# Minibinder mutations against 4-hydroxy-tetrahydrodipicolinate reductase

The starting design was a 75-residue minibinder modelled along a sheet edge and the neighbouring helices of 4-hydroxy-tetrahydrodipicolinate reductase from a Bacteroidales bacterium.

Target sequence: MIKLAIIGYGKMGKEIENCAKDLDFSIACIIDKDNNLRNDIIRYKPNVAIEFTNADAVVNNIKTCVDMNLPVVSGTTGWDKNIDEVKNYTIRNNGNVLWGSNFNIGVNLWFDFLNELACIMKNYDLYKVELEEIHHIHKLDKPSGTAIQAANILMKQYLIFKNWSLDHTEDTLHINSIRQGEEVGTHRVIFKSPYDQISFEHKSFSRKALAVGALAGAKWIIDNAGFFIFHDVYQSVFEKFNKA

Starting design: NDSDDAFRARLTLESESERVDPDGSRRYRVVYNLRITLKALGITIIIEITGDALVDPDGNLVELTIRFATDARIN

Backbone model:
Amino acid sequence: MIKLAIIGYGKMGKEIENCAKDLDFSIACIIDKDNNLRNDIIRYKPNVAIEFTNADAVVNNIKTCVDMNLPVVSGTTGWDKNIDEVKNYTIRNNGNVLWGSNFNIGVNLWFDFLNELACIMKNYDLYKVELEEIHHIHKLDKPSGTAIQAANILMKQYLIFKNWSLDHTEDTLHINSIRQGEEVGTHRVIFKSPYDQISFEHKSFSRKALAVGALAGAKWIIDNAGFFIFHDVYQSVFEKFNKA
Amino acid sequence: NDSDDAFRARLTLESESERVDPDGSRRYRVVYNLRITLKALGITIIIEITGDALVDPDGNLVELTIRFATDARIN
């Protein structure tokens, strides 16, 4: 049984705990703002950590795990400007770090198809591209981490966009961020012409697929030194378990 | 053989439908399920892939939506 530390005990931390018991994990410790991460790693000796906290905490959480030789999977978003710093720290200290904006396999498949669709559609000036995301009213970050990753995929093909923006500005890819009801997460790319439109959408029904992906990533990262982006490695993560 | 039945991914056609609007426009829907079985984890991931097309009375494509919707079940 793999001993799991859960860092952050919000909606995702609870979902990970619920799925972990069925996936051959035991919960070594749960760490929130009332616990000391270093002390609990020393006391409970987990084999791997899964981290879902906030942009203000994630860098320190990951660096602590690296310092303690604890493989870590992080799904915390909103810290994109610090990713290169943490990547370099991880490599220099021989850490095992896996980060992803979304651990849902359906989202990552959707990203692969989005890249191919953008590669084709960029050649047709008739079509204008828009990006939209819809989440529940309690989601604090805008745009979602998944929307930022989708925007980056689009901007890799659409070189006219220098950045994304929540506002309509020149040279930016507009992200329409909608907060309503109990939406778990919907991401939509729209290619619009004067004559028709093509929409490419992913809708999440629950957090369970995210938790499963994070737990699969946790089993994978134990044996893989370096700093990895989940989208780059998700096929290998899931292939490892399918072949066992 | 038996290994093929334990395939990682299986795509199945779930439904096809057509509706005609009062103005003569046609709405087509196709639904597929992509079922991914993670045998070592005891998990099934279901990705519902829906294609929706709207065609005007003259036969021109007006709208195409492709939707992925993901759910997971622990066995």

The binder's fourth strand paired with target residues Gln197 to Phe205 through backbone hydrogen bonds, and its Phe68 sat among target Leu109, Trp110, Phe113, Phe200 and His202. Binder Leu38, Ala40 and Leu41 covered target Phe238 and Phe241.

All structures and effects came from comparing computer predictions, and none was measured. Each variant was made from, and compared with, the best design so far, called the working design.

## I43V, L64R, R67Q and A69Y

The predicted effect of I43V, L64R, R67Q and A69Y on binding was strongly negative. Binder Ile43 had lain against target Leu23 and Val212, Leu64 against target Ile198, and Ala69 against target Phe205, while Arg67 had formed a salt bridge with target Glu201. The variant could not be placed reliably, and no single mutation could be blamed.

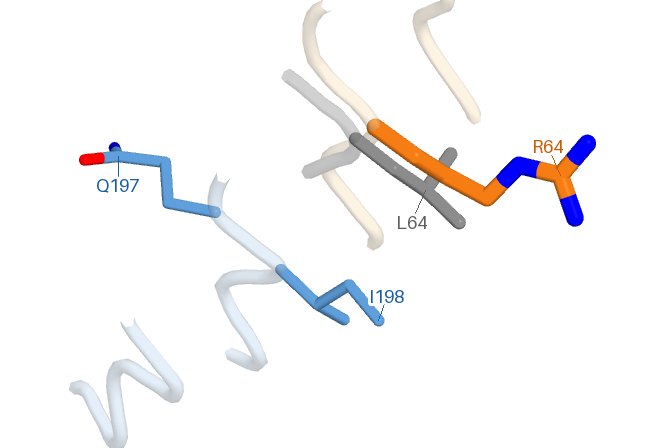
L64R beside target Gln197 and Ile198, with the old side chain gray, the new one orange and target residues blue. Each close-up shows one of several predicted models, with close polar atoms joined by dashes; the text counts only contacts that most of the models share.

## D71F

In silico, D71F raised affinity for the target. Binder Asp71 had only grazed target Phe205 and Ser206, whereas the new ring rested on Phe205, probably a better partner for an aromatic group than for a carboxylate. Binder Phe7 also reached target Phe238, although Thr70 lost its backbone bond to target Lys203. This became the working design.

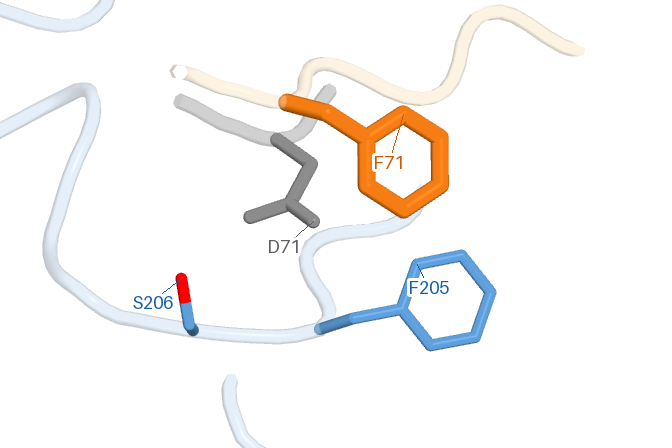
D71F with target Phe205 and Ser206.

## R8E, R10E, V62I and R73E

Predicted binding under R8E, R10E, V62I and R73E was improved. Binder position 62 kept its backbone bond to target Gln197, position 8 still skimmed target Asn242, position 10 made no lasting contact, and Glu73 came just within reach of target Lys208. These small changes did not explain the gain, though the more negative charge may have helped. All four mutations were carried forward.

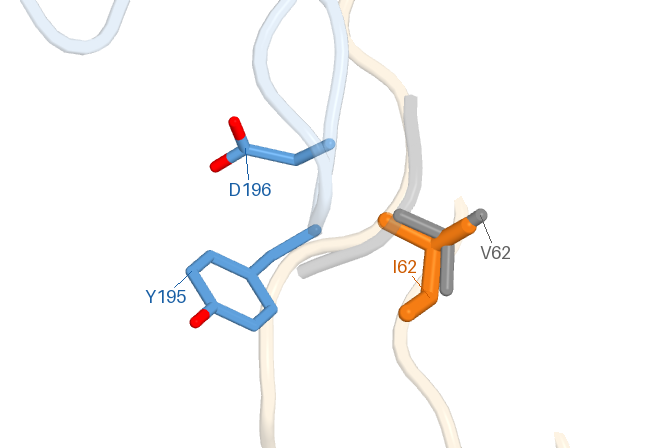
V62I with target Tyr195 and Asp196.

## L34N

The computed effect of L34N on binding was negative. Binder Leu34 had lightly touched target Leu109, and asparagine made no consistent contact. A polar side chain may have suited this hydrophobic margin or the binder's strand poorly. New contacts from binder Ala6 and Phe7 did not compensate, and Leu34 stayed.

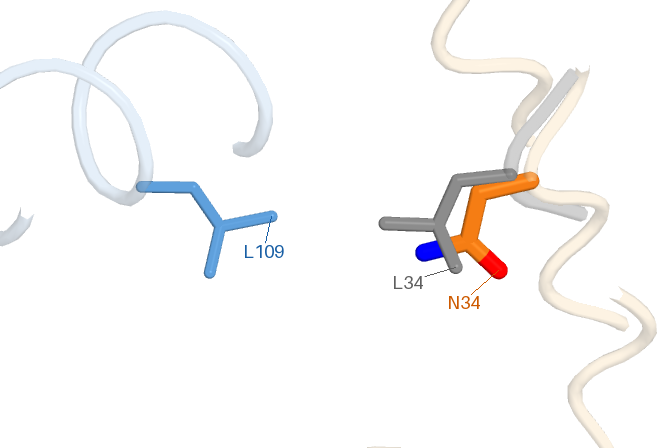
L34N with target Leu109.

## L38M, I45W, F68Q and A69W

In silico, L38M, I45W, F68Q and A69W sharply lowered affinity, leaving no dependable model of the complex. Binder Phe68 lost the ring that had nestled among target Trp110, Phe113, Phe200 and His202. Bulky tryptophans replaced the binder residues facing target Ile105 and Phe205, and methionine replaced the leucine on target Phe238. Any of these could have contributed.

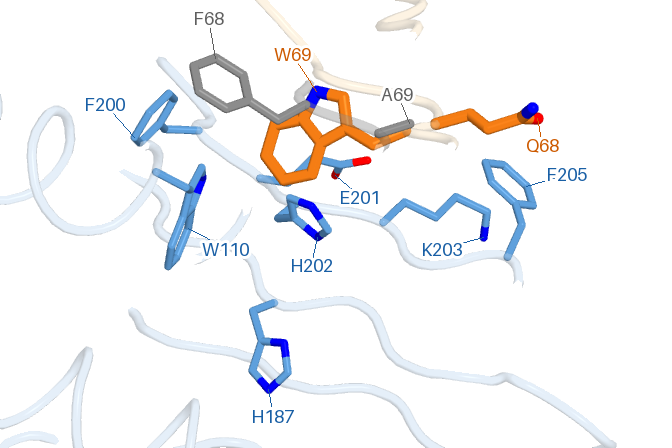
F68Q and A69W, laid onto the earlier design's pose, near target Trp110, Phe200, His202 and Phe205.

## E8L

Modelled binding under E8L was preserved. Binder Glu8 had scarcely met target Asn242, while leucine leaned on it and formed a backbone hydrogen bond. Elsewhere, some contacts appeared and others vanished, including that of binder Ile74 with target Val212. With no net gain, Glu8 was retained.

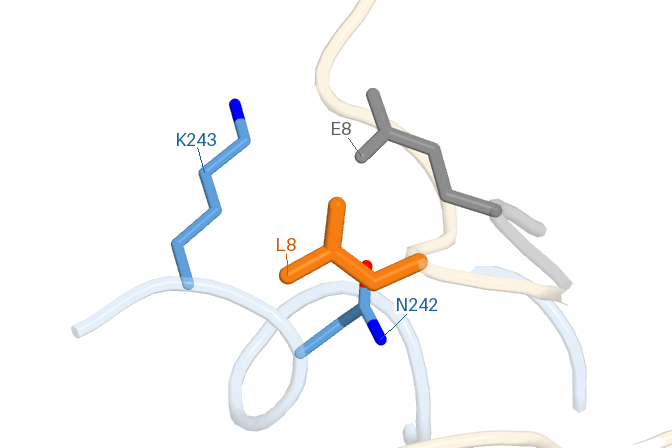
E8L with target Asn242 and Lys243.

## E63D

The predicted effect of E63D on binding was strongly negative. Binder Glu63 had brushed target Gln197, and aspartate brushed both that residue and target Ser199, so the contacts offered no explanation. Aspartate's low preference for β-strands may have unsettled the pairing strand. Glu63 stayed.

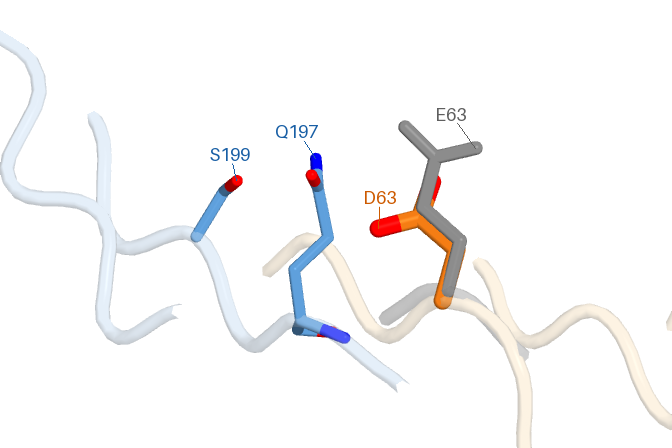
E63D with target Gln197 and Ser199.

## I43A

In silico, I43A increased affinity for the target. Binder Ile43 had pressed against target Leu23 and Val212, which alanine hardly reached. However, binder Phe7 gained contact with target Glu239, Ile36 met target Ile105, and Thr37 made a backbone hydrogen bond to target Asn242. Removing bulk probably let the surrounding residues settle closer. The variant became the working design.

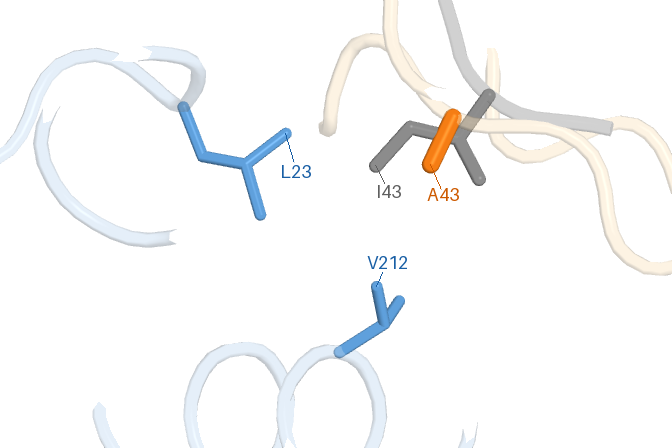
I43A with target Leu23 and Val212.

## D5E, A6S, L61Q and L64F

Predicted binding under D5E, A6S, L61Q and L64F was severely impaired, and the variant found no convincing placement. Binder Asp5 had hydrogen-bonded to target Ser236, and Leu64 had sat on target Ile198, while Ala6 and Leu61 had been peripheral. A longer acid or a larger ring might have fitted poorly, but neither was tested alone.

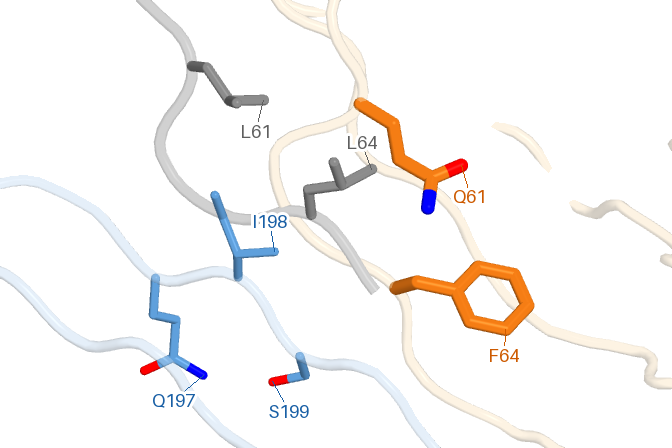
L64F and L61Q, laid onto the earlier design's pose, with target Gln197, Ile198 and Ser199.

## L34F, I62V, T70S and I74M

The computed effect of L34F, I62V, T70S and I74M on binding was strongly negative. Binder positions 34, 62 and 74 kept their contacts. Binder Ser70 hydrogen-bonded to target Asn104 and His202 but lacked threonine's close fit against target Asn104 and Gly106, and binder Phe7 left target Ile105 and Tyr234. Looser packing was a plausible cause, though it could not be assigned to one mutation.

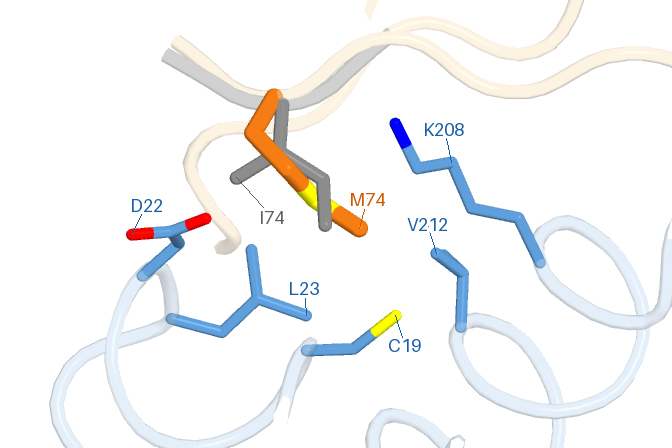
I74M with target Cys19, Asp22, Leu23, Lys208 and Val212.

## D4N, R67A, A69L and T70N

In silico, D4N, R67A, A69L and T70N greatly reduced affinity. Binder position 4 lost its faint contacts, Ala67 still met target Glu201, and Leu69 added contact with target Lys203. Binder Asn70 gained hydrogen bonds but, like serine, gave up the fit against target Gly106. Binder Phe7 also lost target Tyr234 and Gln235. The extra bonds did not rescue the combination.

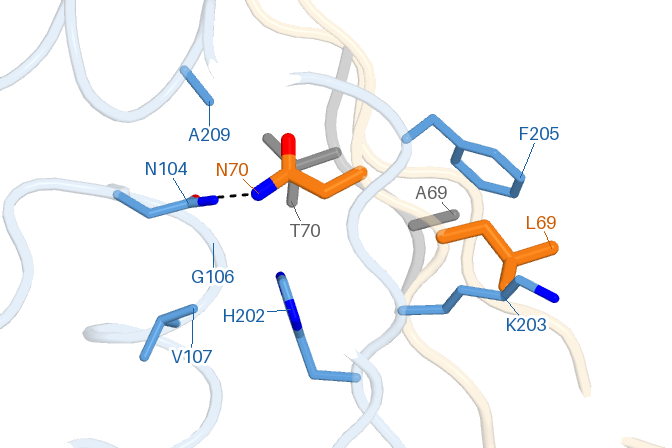
T70N and A69L near target Asn104, Gly106, His202, Lys203 and Phe205.

## L41Q

Modelled binding under L41Q was impaired. Binder Leu41 had bridged target Ala216, Lys219 and Phe241. Glutamine kept only Phe241, adding a hydrogen bond to its backbone, while contacts shifted around target Asn242. The polar amide probably covered this largely nonpolar patch less well, and Leu41 stayed.

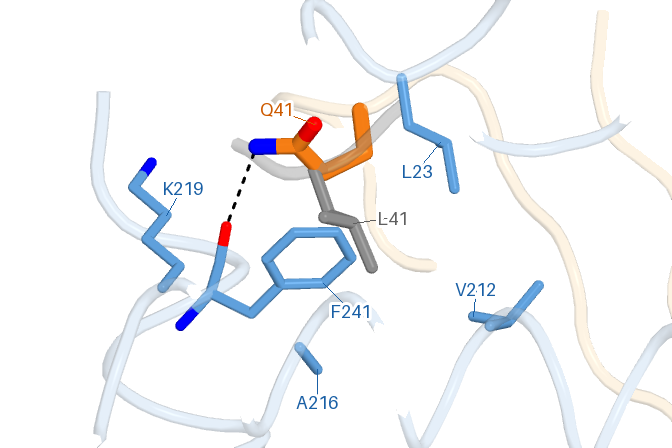
L41Q with target Ala216, Lys219 and Phe241.

## D4N, T37S, I47R and E63K

The predicted effect of D4N, T37S, I47R and E63K on binding was strongly negative, with no trustworthy bound arrangement. Binder Ile47 had lain against target Gly106, where a long, charged arginine would probably be hard to bury. Binder Thr37 had made a backbone bond to target Asn242, and Asp4 and Glu63 had made only light contacts. The individual contributions remained unknown.

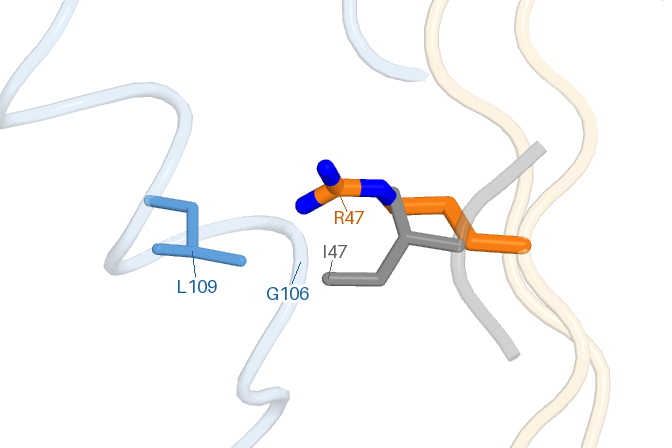
I47R with target Gly106 and Leu109.

## K39Q, A40R, I47T and E63Q

In silico, K39Q, A40R, I47T and E63Q lowered affinity for the target. Binder Gln39 and Arg40 kept their backbone bonds to target Phe241 and added contacts at the target's C-terminus, while Gln63 changed little. Binder Thr47 only skirted target Gly106 and Leu109. Losing isoleucine's fit there may have outweighed the additions, and the variant was set aside.

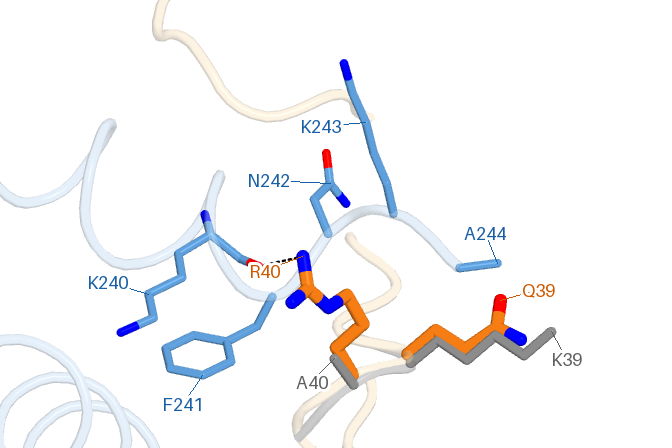
A40R and K39Q beside target residues Lys240 to Ala244.

## D5Q, L38H, G42L and A72S

Predicted binding under D5Q, L38H, G42L and A72S was badly impaired, and the binder shifted position. Its Gln5 lost the bonds to target Ser236, and His38 faced target Leu23 instead of Phe238, Phe241 and Asn242. Binder Leu42 had no stable partner, and Ser72 traded contact with target Lys208 and Ala209 for a hydrogen bond to target Ser206. Together, the mutations apparently loosened the hold on the target's last helix.

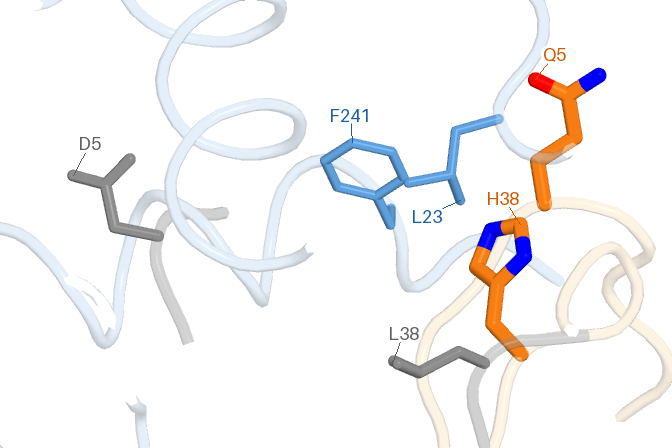
L38H and D5Q with target Leu23 and Phe241, the old binder laid onto the new pose.

## L64M

The computed effect of L64M on binding was neutral. Binder Met64 lost leucine's contact with target Ile198 but kept the backbone bonds to target Gln197 and Ser199, suggesting that strand pairing mattered more than that contact. Leu64 was retained.

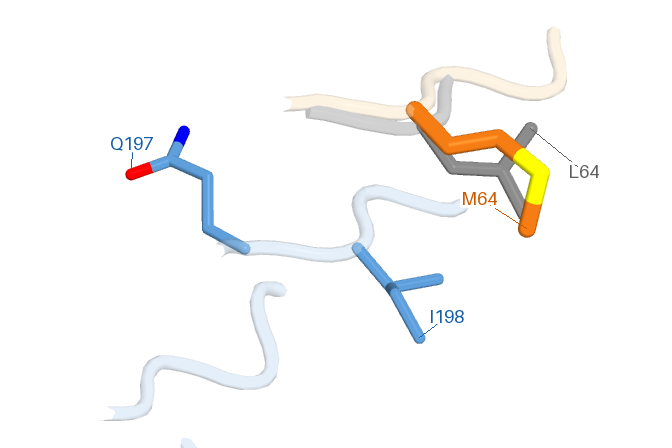
L64M with target Gln197 and Ile198.

## I74H

In silico, I74H sharply lowered affinity for the target. Binder Ile74 had sat among target Cys19, Asp22, Leu23, Lys208 and Val212. Histidine hydrogen-bonded to Asp22 and Lys208 but lost the three hydrophobic partners, and several distant contacts also disappeared. Exposed polar bonds probably could not replace the nonpolar burial, and Ile74 stayed.

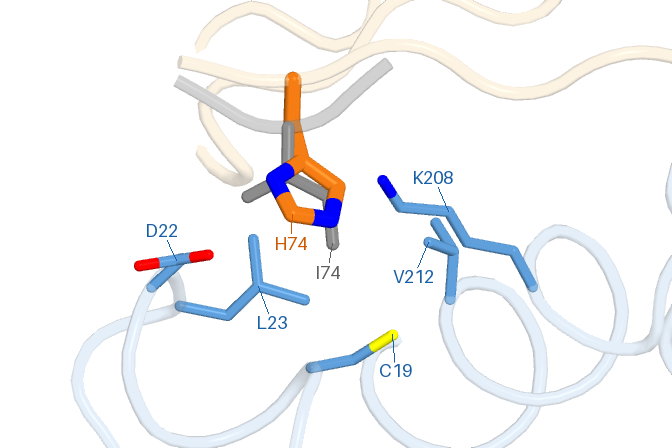
I74H with target Cys19, Asp22, Leu23, Lys208 and Val212.

## The final design

The best design carried R8E, R10E, I43A, V62I, D71F and R73E. Its predicted binding was far better than that of the starting design, and its interface was modelled with confidence.

Final sequence: NDSDDAFEAELTLESESERVDPDGSRRYRVVYNLRITLKALGATIIIEITGDALVDPDGNLIELTIRFATFAEIN

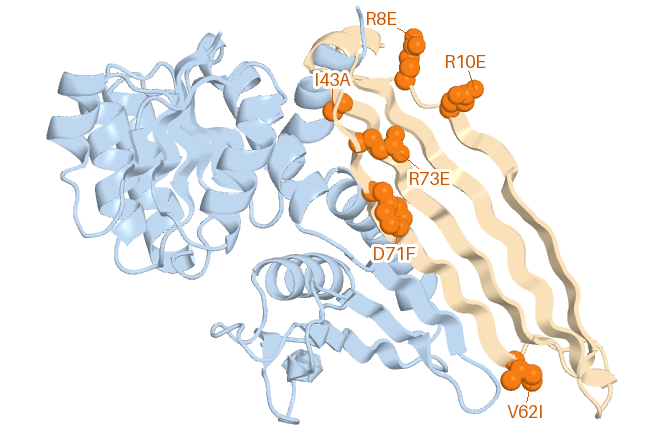
The final complex, with the target pale blue, the binder pale orange and side chains that differ from the start shown as orange spheres.

## What the target wanted from a binder

The predictions favored a binder strand paired with target Gln197 to Lys203, with backbone bonds from binder positions 62, 64, 66 and 68. Along it, Phe68 occupied the aromatic pocket around target Trp110 and Phe200, Thr70 fitted against target Gly106, and Phe71 covered target Phe205. Of these three side chains, only Phe71 was tested in isolation.

A second anchor lay on the target's last helix, held by hydrogen bonds from binder Asp5 and residues 37 to 40, and by hydrophobic Phe7, Leu38 and Leu41. Binder Ile45 and Ile47 covered target Ile105 and Gly106. Single mutations favored nonpolar side chains at binder positions 34, 41 and 74, a small one at 43, and glutamate over aspartate at 63. Leucine at 8 and methionine at 64 were tolerated.

The main thing to avoid, in these predictions, was trading hydrophobic contact for polar bonds, as at binder positions 41 and 74. Extra contacts alone did not ensure stronger predicted binding.